User: A phenylalanine sits on a strand of human ISCU, the iron-sulfur cluster assembly enzyme, at the site facing this 88-residue minibinder.

Target: YHKKVVDHYENPRNVGSLDKTSKNVGTGLVGAPACGDVMKLQIQVDEKGKIVDARFKTFGCGSAIASSSLATEWVKGKTVEEALTIKNTDIAKELCLPPVKLHCSMLAEDAIKAALADYKLKQEPKKGEAEKK

Starting binder: HHSDYNLSDKEIDRLIRKYRKRMVKIQLRFLEGEASDEDYEELKKLMKRLSRLLGIKEARKNRNPKRVMLRVKREMQKEFDWFMAQLQ

A model of the two together, with the target as the first chain:
Amino acid sequence: YHKKVVDHYENPRNVGSLDKTSKNVGTGLVGAPACGDVMKLQIQVDEKGKIVDARFKTFGCGSAIASSSLATEWVKGKTVEEALTIKNTDIAKELCLPPVKLHCSMLAEDAIKAALADYKLKQEPKKGEAEKK
Amino acid sequence: HHSDYNLSDKEIDRLIRKYRKRMVKIQLRFLEGEASDEDYEELKKLMKRLSRLLGIKEARKNRNPKRVMLRVKREMQKEFDWFMAQLQ
Repeated sequence: YHKKVVDHYENPRNVGSLDKTSKNVGTGLVGAPACGDVMKLQIQVDEKGKIVDARFKTFGCGSAIASSSLATEWVKGKTVEEALTIKNTDIAKELCLPPVKLHCSMLAEDAIKAALADYKLKQEPKKGEAEKK
Repeated sequence: HHSDYNLSDKEIDRLIRKYRKRMVKIQLRFLEGEASDEDYEELKKLMKRLSRLLGIKEARKNRNPKRVMLRVKREMQKEFDWFMAQLQ
């Protein structure tokens, strides 16, 4: 493994959980059957639309752990819109992932997108129910 | 005989895909806090079978099959232990 992967594997950033029932928390729960990796990535967004906390739990190799660890570092401090611009290729370059491990960075991007989508869905008014405003 | 060592590469790849799909479903239940004791036992069984199949696939490519099999088993055990520690 590249030294940056080893660092994230041995010193993972932001391991843990957030309350998935909170309106301001988005949860991305993704799996890659082709490699057997699963990732949970959660974001907490403040009233300004800024990601103030991010947590992850991952089942996978060291590259999968490093990709999700780096992803949580990169989304913190960004707006929801800015976090959508994070690409797997950026993650893979930063961690110097070999070609056989590129799926780990792809899964991390998918986890970010899923968390952001979950957050956005929670901000929408309920459909088919009485509107309060 | 009826061992995984007698399977073709194509059959091994098919079984690996099958077991990874099953494992992903169980792992997602663990991450949601919805896994049962039966899920834990099934995950352990799938890990053992997947480790064996992956080890055979890699050993067929290499000069040192015993070393490769042990390496694959050790790596899979580390991944499992890391995952279970996160659930504490």

How do they meet?

Expert: That residue is target F59, and all three binder helices touch it. Around it lie strand residues such as L29, V38 and K57, and loops carrying C35 and C61. Every structure and binding outcome here is a model's prediction, not a measurement. Each mutant is compared with the best design so far, the reference.

User: Binder R20 hydrogen-bonds to target A34's backbone, W82 touches target P12, F56 and I65, and M84 has no steady contact. Could R20L, W82F and M84I boost binding?

Expert: No, predicted binding stays about level. The hydrogen bond and F56 contact disappear, while binder M23 reaches target G36, perhaps compensating.

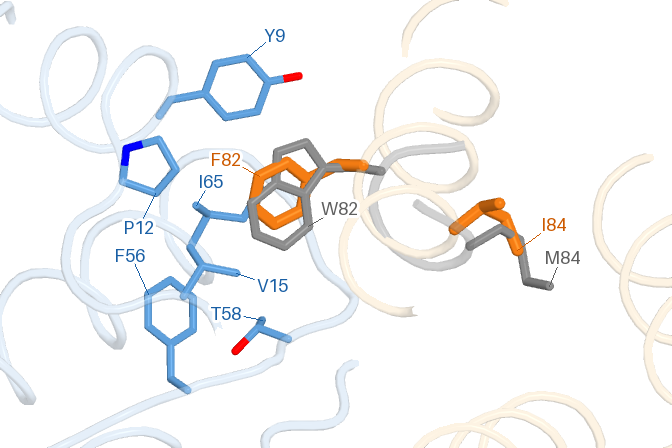
W82F and M84I, shown with target P12, F56 and I65; old side chains are gray, new ones orange and target residues blue. Dashes in these pictures mark polar contacts in a single prediction; the description keeps to bonds found in a majority of the models.

User: Binder L31 touches target L29, V38 and K57, and F83 meets target F59. With L31Y and F83M, would binding remain the same?

Expert: No, it is predicted to decrease. The model cannot place this mutant reliably; tyrosine may crowd the strands, or methionine may fit F59 less well.

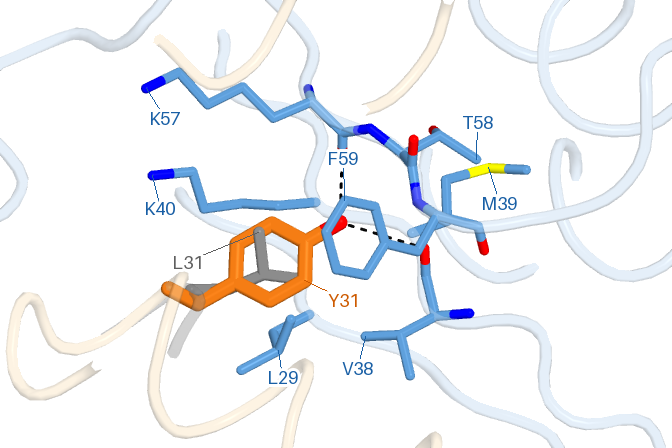
L31Y beside target L29, V38 and K57.

User: Binder R20 also leans on target C35 and G36, while F80 grazes target F59. Is binding diminished with R20M and F80Y?

Expert: No, modelled binding is about unchanged. M20 keeps those loop contacts without the hydrogen bond, suggesting that bond is dispensable.

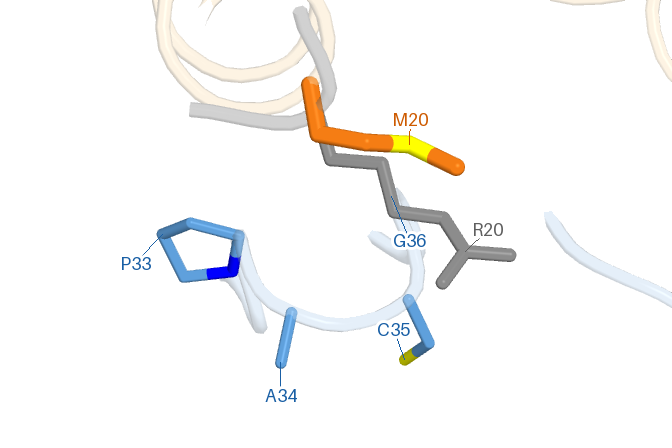
R20M beside target A34, C35 and G36.

User: Binder L28 covers target L29 and V38, and M47 touches target F59. Could L28G and M47R strengthen binding?

Expert: No, they are expected to weaken it, and no dependable arrangement emerges. Glycine removes a nonpolar side chain and arginine brings charge toward F59; either could hurt.

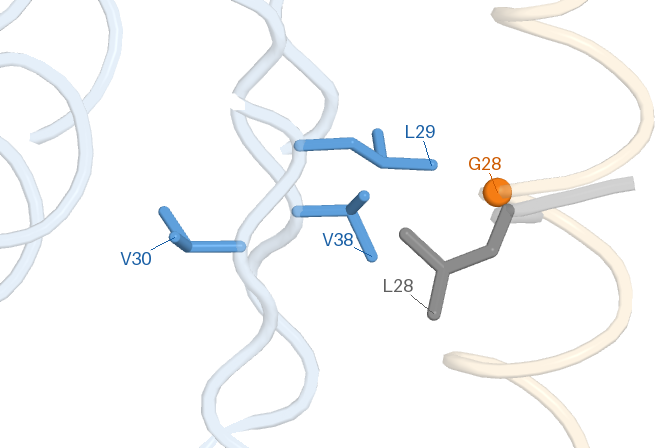
L28G beside target L29 and V38.

User: Binder R20 meets the target's C35 loop, V24 touches target G36 and V38, and Q86 hydrogen-bonds to target K57 and T58. Would binding hold with R20V, V24T and Q86E?

Expert: No, predicted binding falls sharply. The new contacts are uncertain, but added polarity at 24 or charge at 86 may be costly.

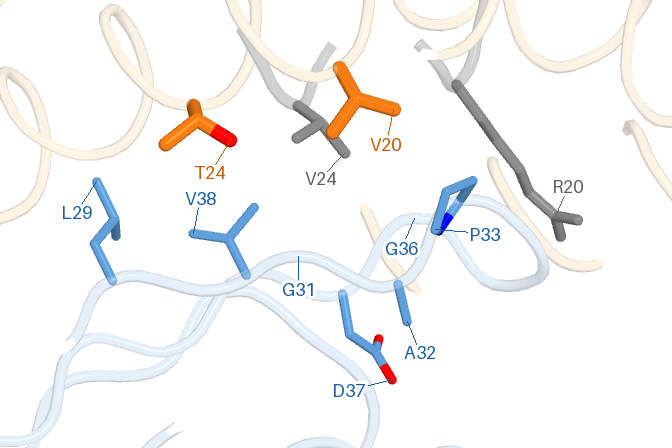
V24T and R20V beside target P33, G36 and V38.

User: Do D9S, R20F and K66R diminish binding? Of these, only R20 has steady contacts, on the target's C35 loop.

Expert: No, predicted binding is enhanced, and this mutant replaces the starting design as the reference. F20 lies against target A34, C35 and G36, and binder M23 reaches G36. A flat ring plausibly suits these small residues, though the other mutations may contribute.

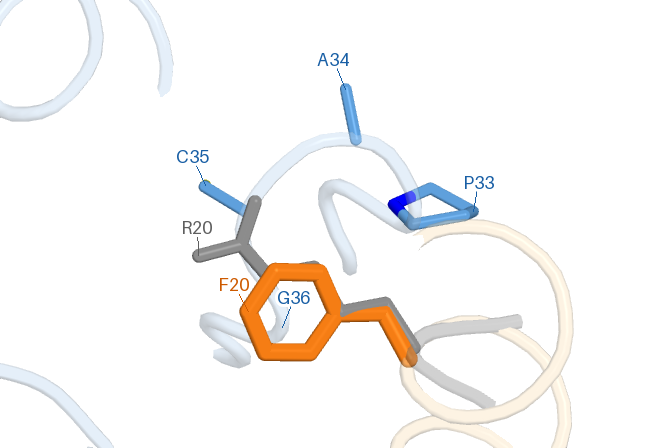
R20F beside target A34, C35 and G36.

User: Binder F20 covers that loop, K21 brushes target P33, and V24 touches target G36 and V38. Could F20H, K21F and V24S improve binding?

Expert: No, computed binding declines, with no trustworthy placement. Histidine and serine are more polar than what they replace, which may weaken packing.

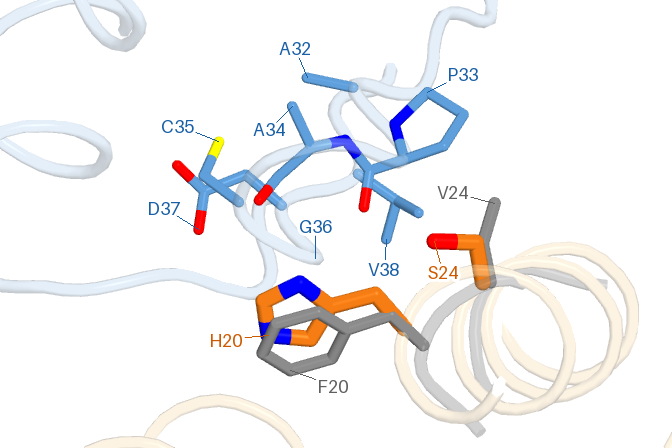
F20H and V24S beside target A34, G36 and V38.

User: Binder F20 and K21 face the same loop, while E32 forms a salt bridge with target K20. Would F20R, K21I and E32Q leave binding the same?

Expert: Yes, roughly, in the prediction. Binder R20 hydrogen-bonds to target A34, I21 rests on target P33, and Q32 has a backbone hydrogen bond to target K20. These gains may offset losing the ring and salt bridge.

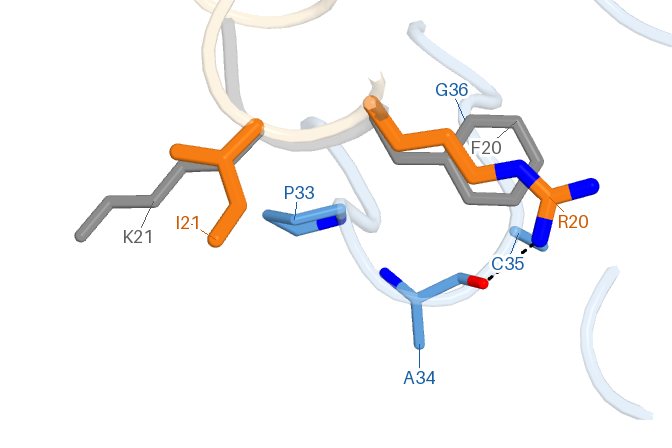
F20R and K21I beside target P33, A34 and C35.

User: Binder F20 touches the loop, L28 touches target L29 and V38, and L70 lacks steady contact. Is binding reduced by F20Y, L28F and L70R?

Expert: No, it is predicted to improve, making this the reference. Y20 keeps the loop contacts, while F28 adds target V30 and G31. Broader coverage of the strand may help, though no mutation is isolated.

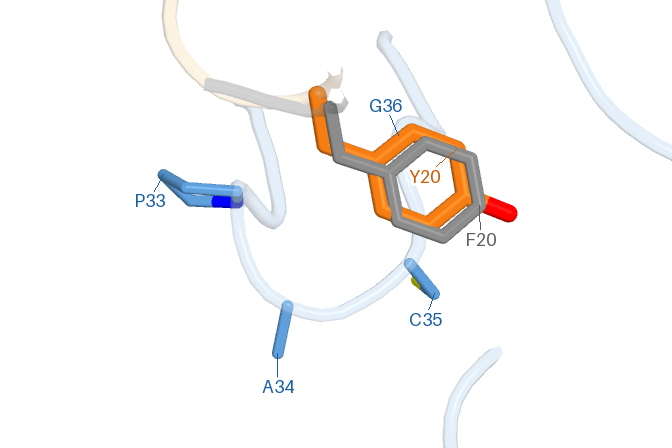
F20Y beside target A34, C35 and G36.

User: Binder K78 only skims target Y9, and L87 skims target K57. Could K78R and L87F boost binding?

Expert: Yes, modelled binding rises, and both join the reference. R78 has no lasting contact, but F87 settles against K57, perhaps along the lysine's hydrocarbon stretch. Binder Q27 also gains a hydrogen bond to target G36's backbone.

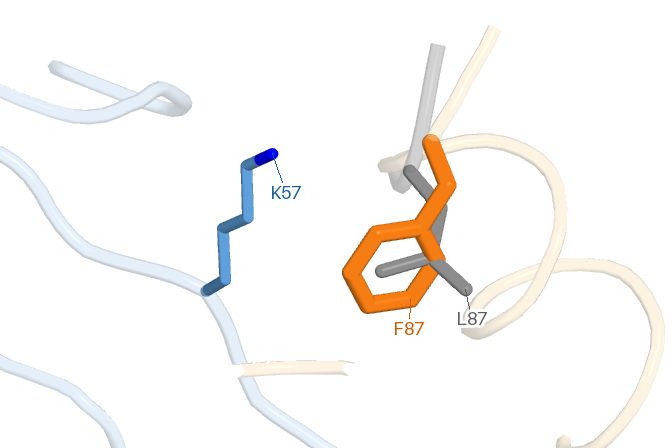
L87F beside target K57.

User: Binder F28 spans target L29 to G31 and V38, and Q86 hydrogen-bonds to target K57 and T58. With F28M and Q86W, would binding stay the same?

Expert: No, a large decrease is predicted, leaving the binder's position unclear. Tryptophan may be unable to replace glutamine against the target's backbone, and losing F28's ring could add to the cost.

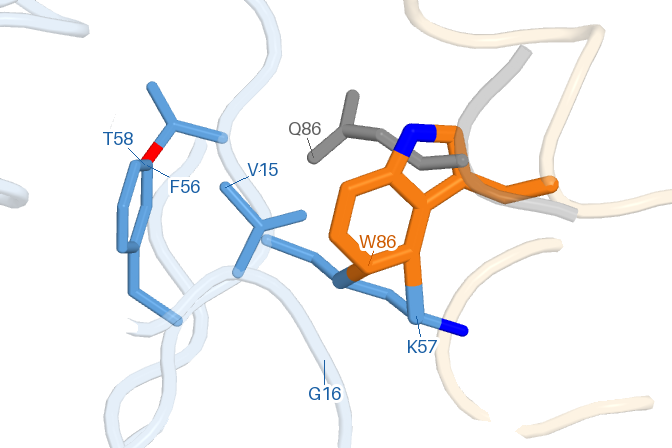
Q86W beside target K57 and T58.

User: Binder Y20 covers the target's C35 loop, E79 touches target F59, G60 and C61, and Q86 makes those hydrogen bonds. Is binding diminished with Y20L, E79K and Q86A?

Expert: Yes, greatly, according to the model. K79 gains a salt bridge with target D37 and a hydrogen bond to C35's backbone. However, binder A86 loses the hydrogen bonds, L20 touches only target P33 and G36, and V24 leaves target G36 and V38. The losses apparently outweigh the gains.

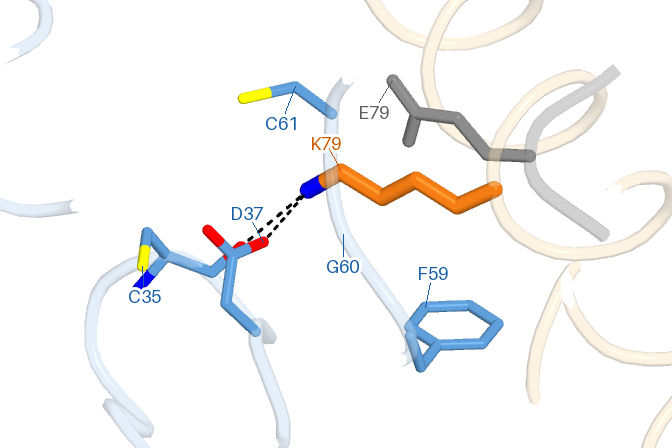
E79K beside target C35, D37 and F59.

User: Binder Y20 lies on the loop, and Q27 bonds to target G36 while touching V38 and F59. Could Y20K and Q27G strengthen binding?

Expert: No, predicted binding weakens. Binder K20 hydrogen-bonds to target A34, but G27 scarcely reaches target V38. Glycine probably leaves a gap and may loosen the helix; losing the ring may also matter.

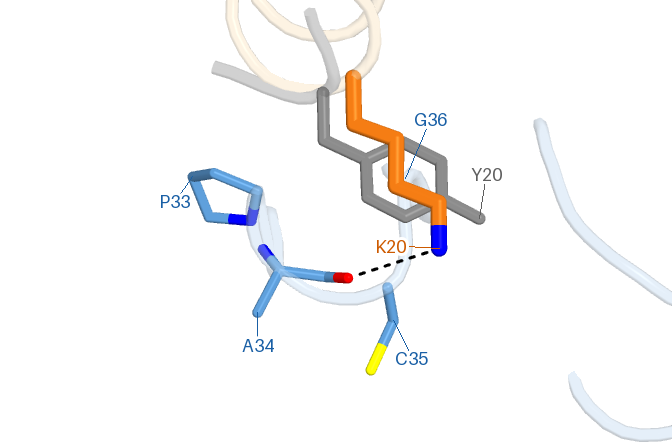
Y20K beside target A34, C35 and G36.

User: Binder F28 covers the target's L29 strand, while E79 and F83 both touch target F59. Would binding be unchanged by F28L, E79F and F83M?

Expert: No, it is expected to drop steeply. Without a reliable arrangement, contacts cannot explain why. Both mutants containing F83M fare worse, but each carries other mutations.

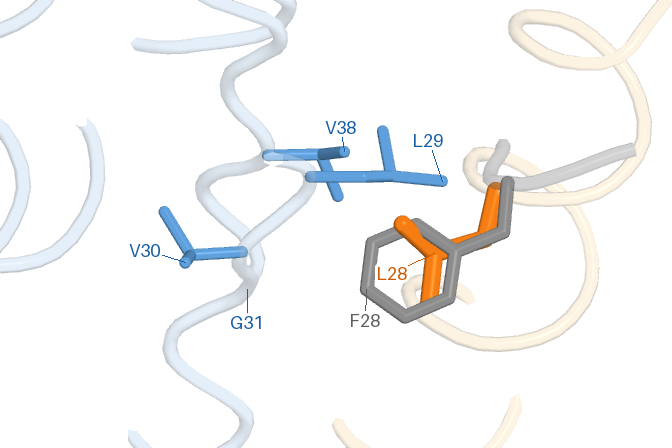
F28L beside target L29, V30, G31 and V38.

User: Binder K25 has no steady contact, and Q27 meets target G36, V38 and F59. Do K25V and Q27L diminish binding?

Expert: No, predicted binding improves slightly, and both enter the reference. L27 loses the hydrogen bond but still touches V38 and F59, while V25 makes no steady contact. Leucine may better match those nonpolar neighbours.

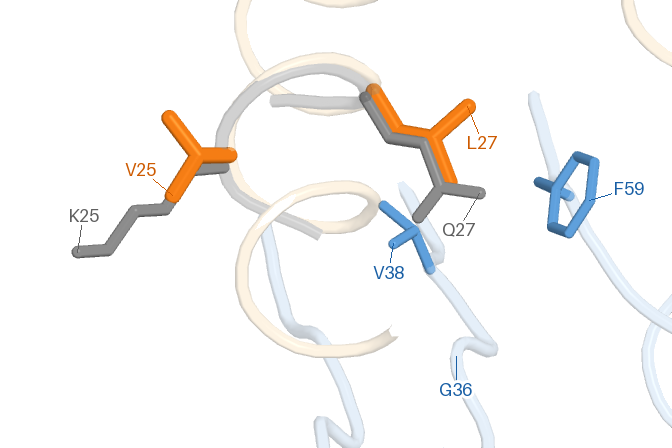
Q27L and K25V, shown with target G36, V38 and F59.

User: Binder M47 touches target F59, and N62, in a binder loop, has no steady contact. Could M47V and N62S boost binding?

Expert: No, computed binding stays about level, so the reference stands. V47 no longer reaches F59, and binder E32 loses its salt bridge, suggesting neither contact is essential.

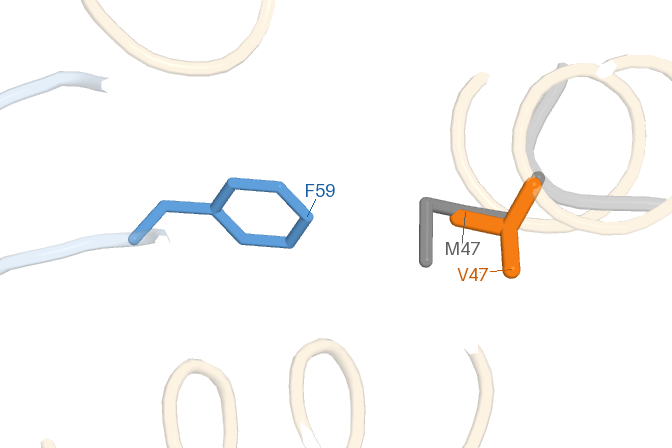
M47V, shown with target F59.

User: Which design comes out best?

Expert: This one, predicted to bind far better than the start: HHSDYNLSSKEIDRLIRKYYKRMVVILFRFLEGEASDEDYEELKKLMKRLSRLLGIKEARKNRNPRRVMRRVKREMQREFDWFMAQFQ

It carries D9S, R20Y, K25V, Q27L, L28F, K66R, L70R, K78R and L87F.

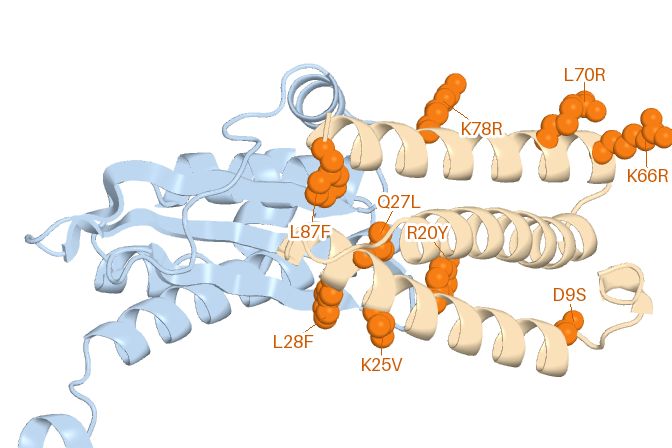
The final complex, with the target pale blue, the binder pale orange and side chains that differ from the start as orange spheres.

User: What does this target want from a binder?

Expert: The predictions favor broad nonpolar coverage by the first and third helices. On the first, that means an aromatic ring at 20 over target A34 to G36, phenylalanine at 28 along target L29 to G31, and nonpolar M23, V24, L27 and L31 around target V38 and F59.

On the third, they favor keeping E79 beside target F59 to C61, an aromatic at 82 against target P12 and I65, F83 on target F59, and F87 on target K57. Binder Q86 supplies hydrogen bonds to that strand, and every mutant replacing it fares far worse.

Because the mutations come in groups, individual effects remain inferences. Still, the predictions argue against glycine at 27 or 28, polar residues at 24, and replacing E79, F83 or Q86, even when a new salt bridge forms.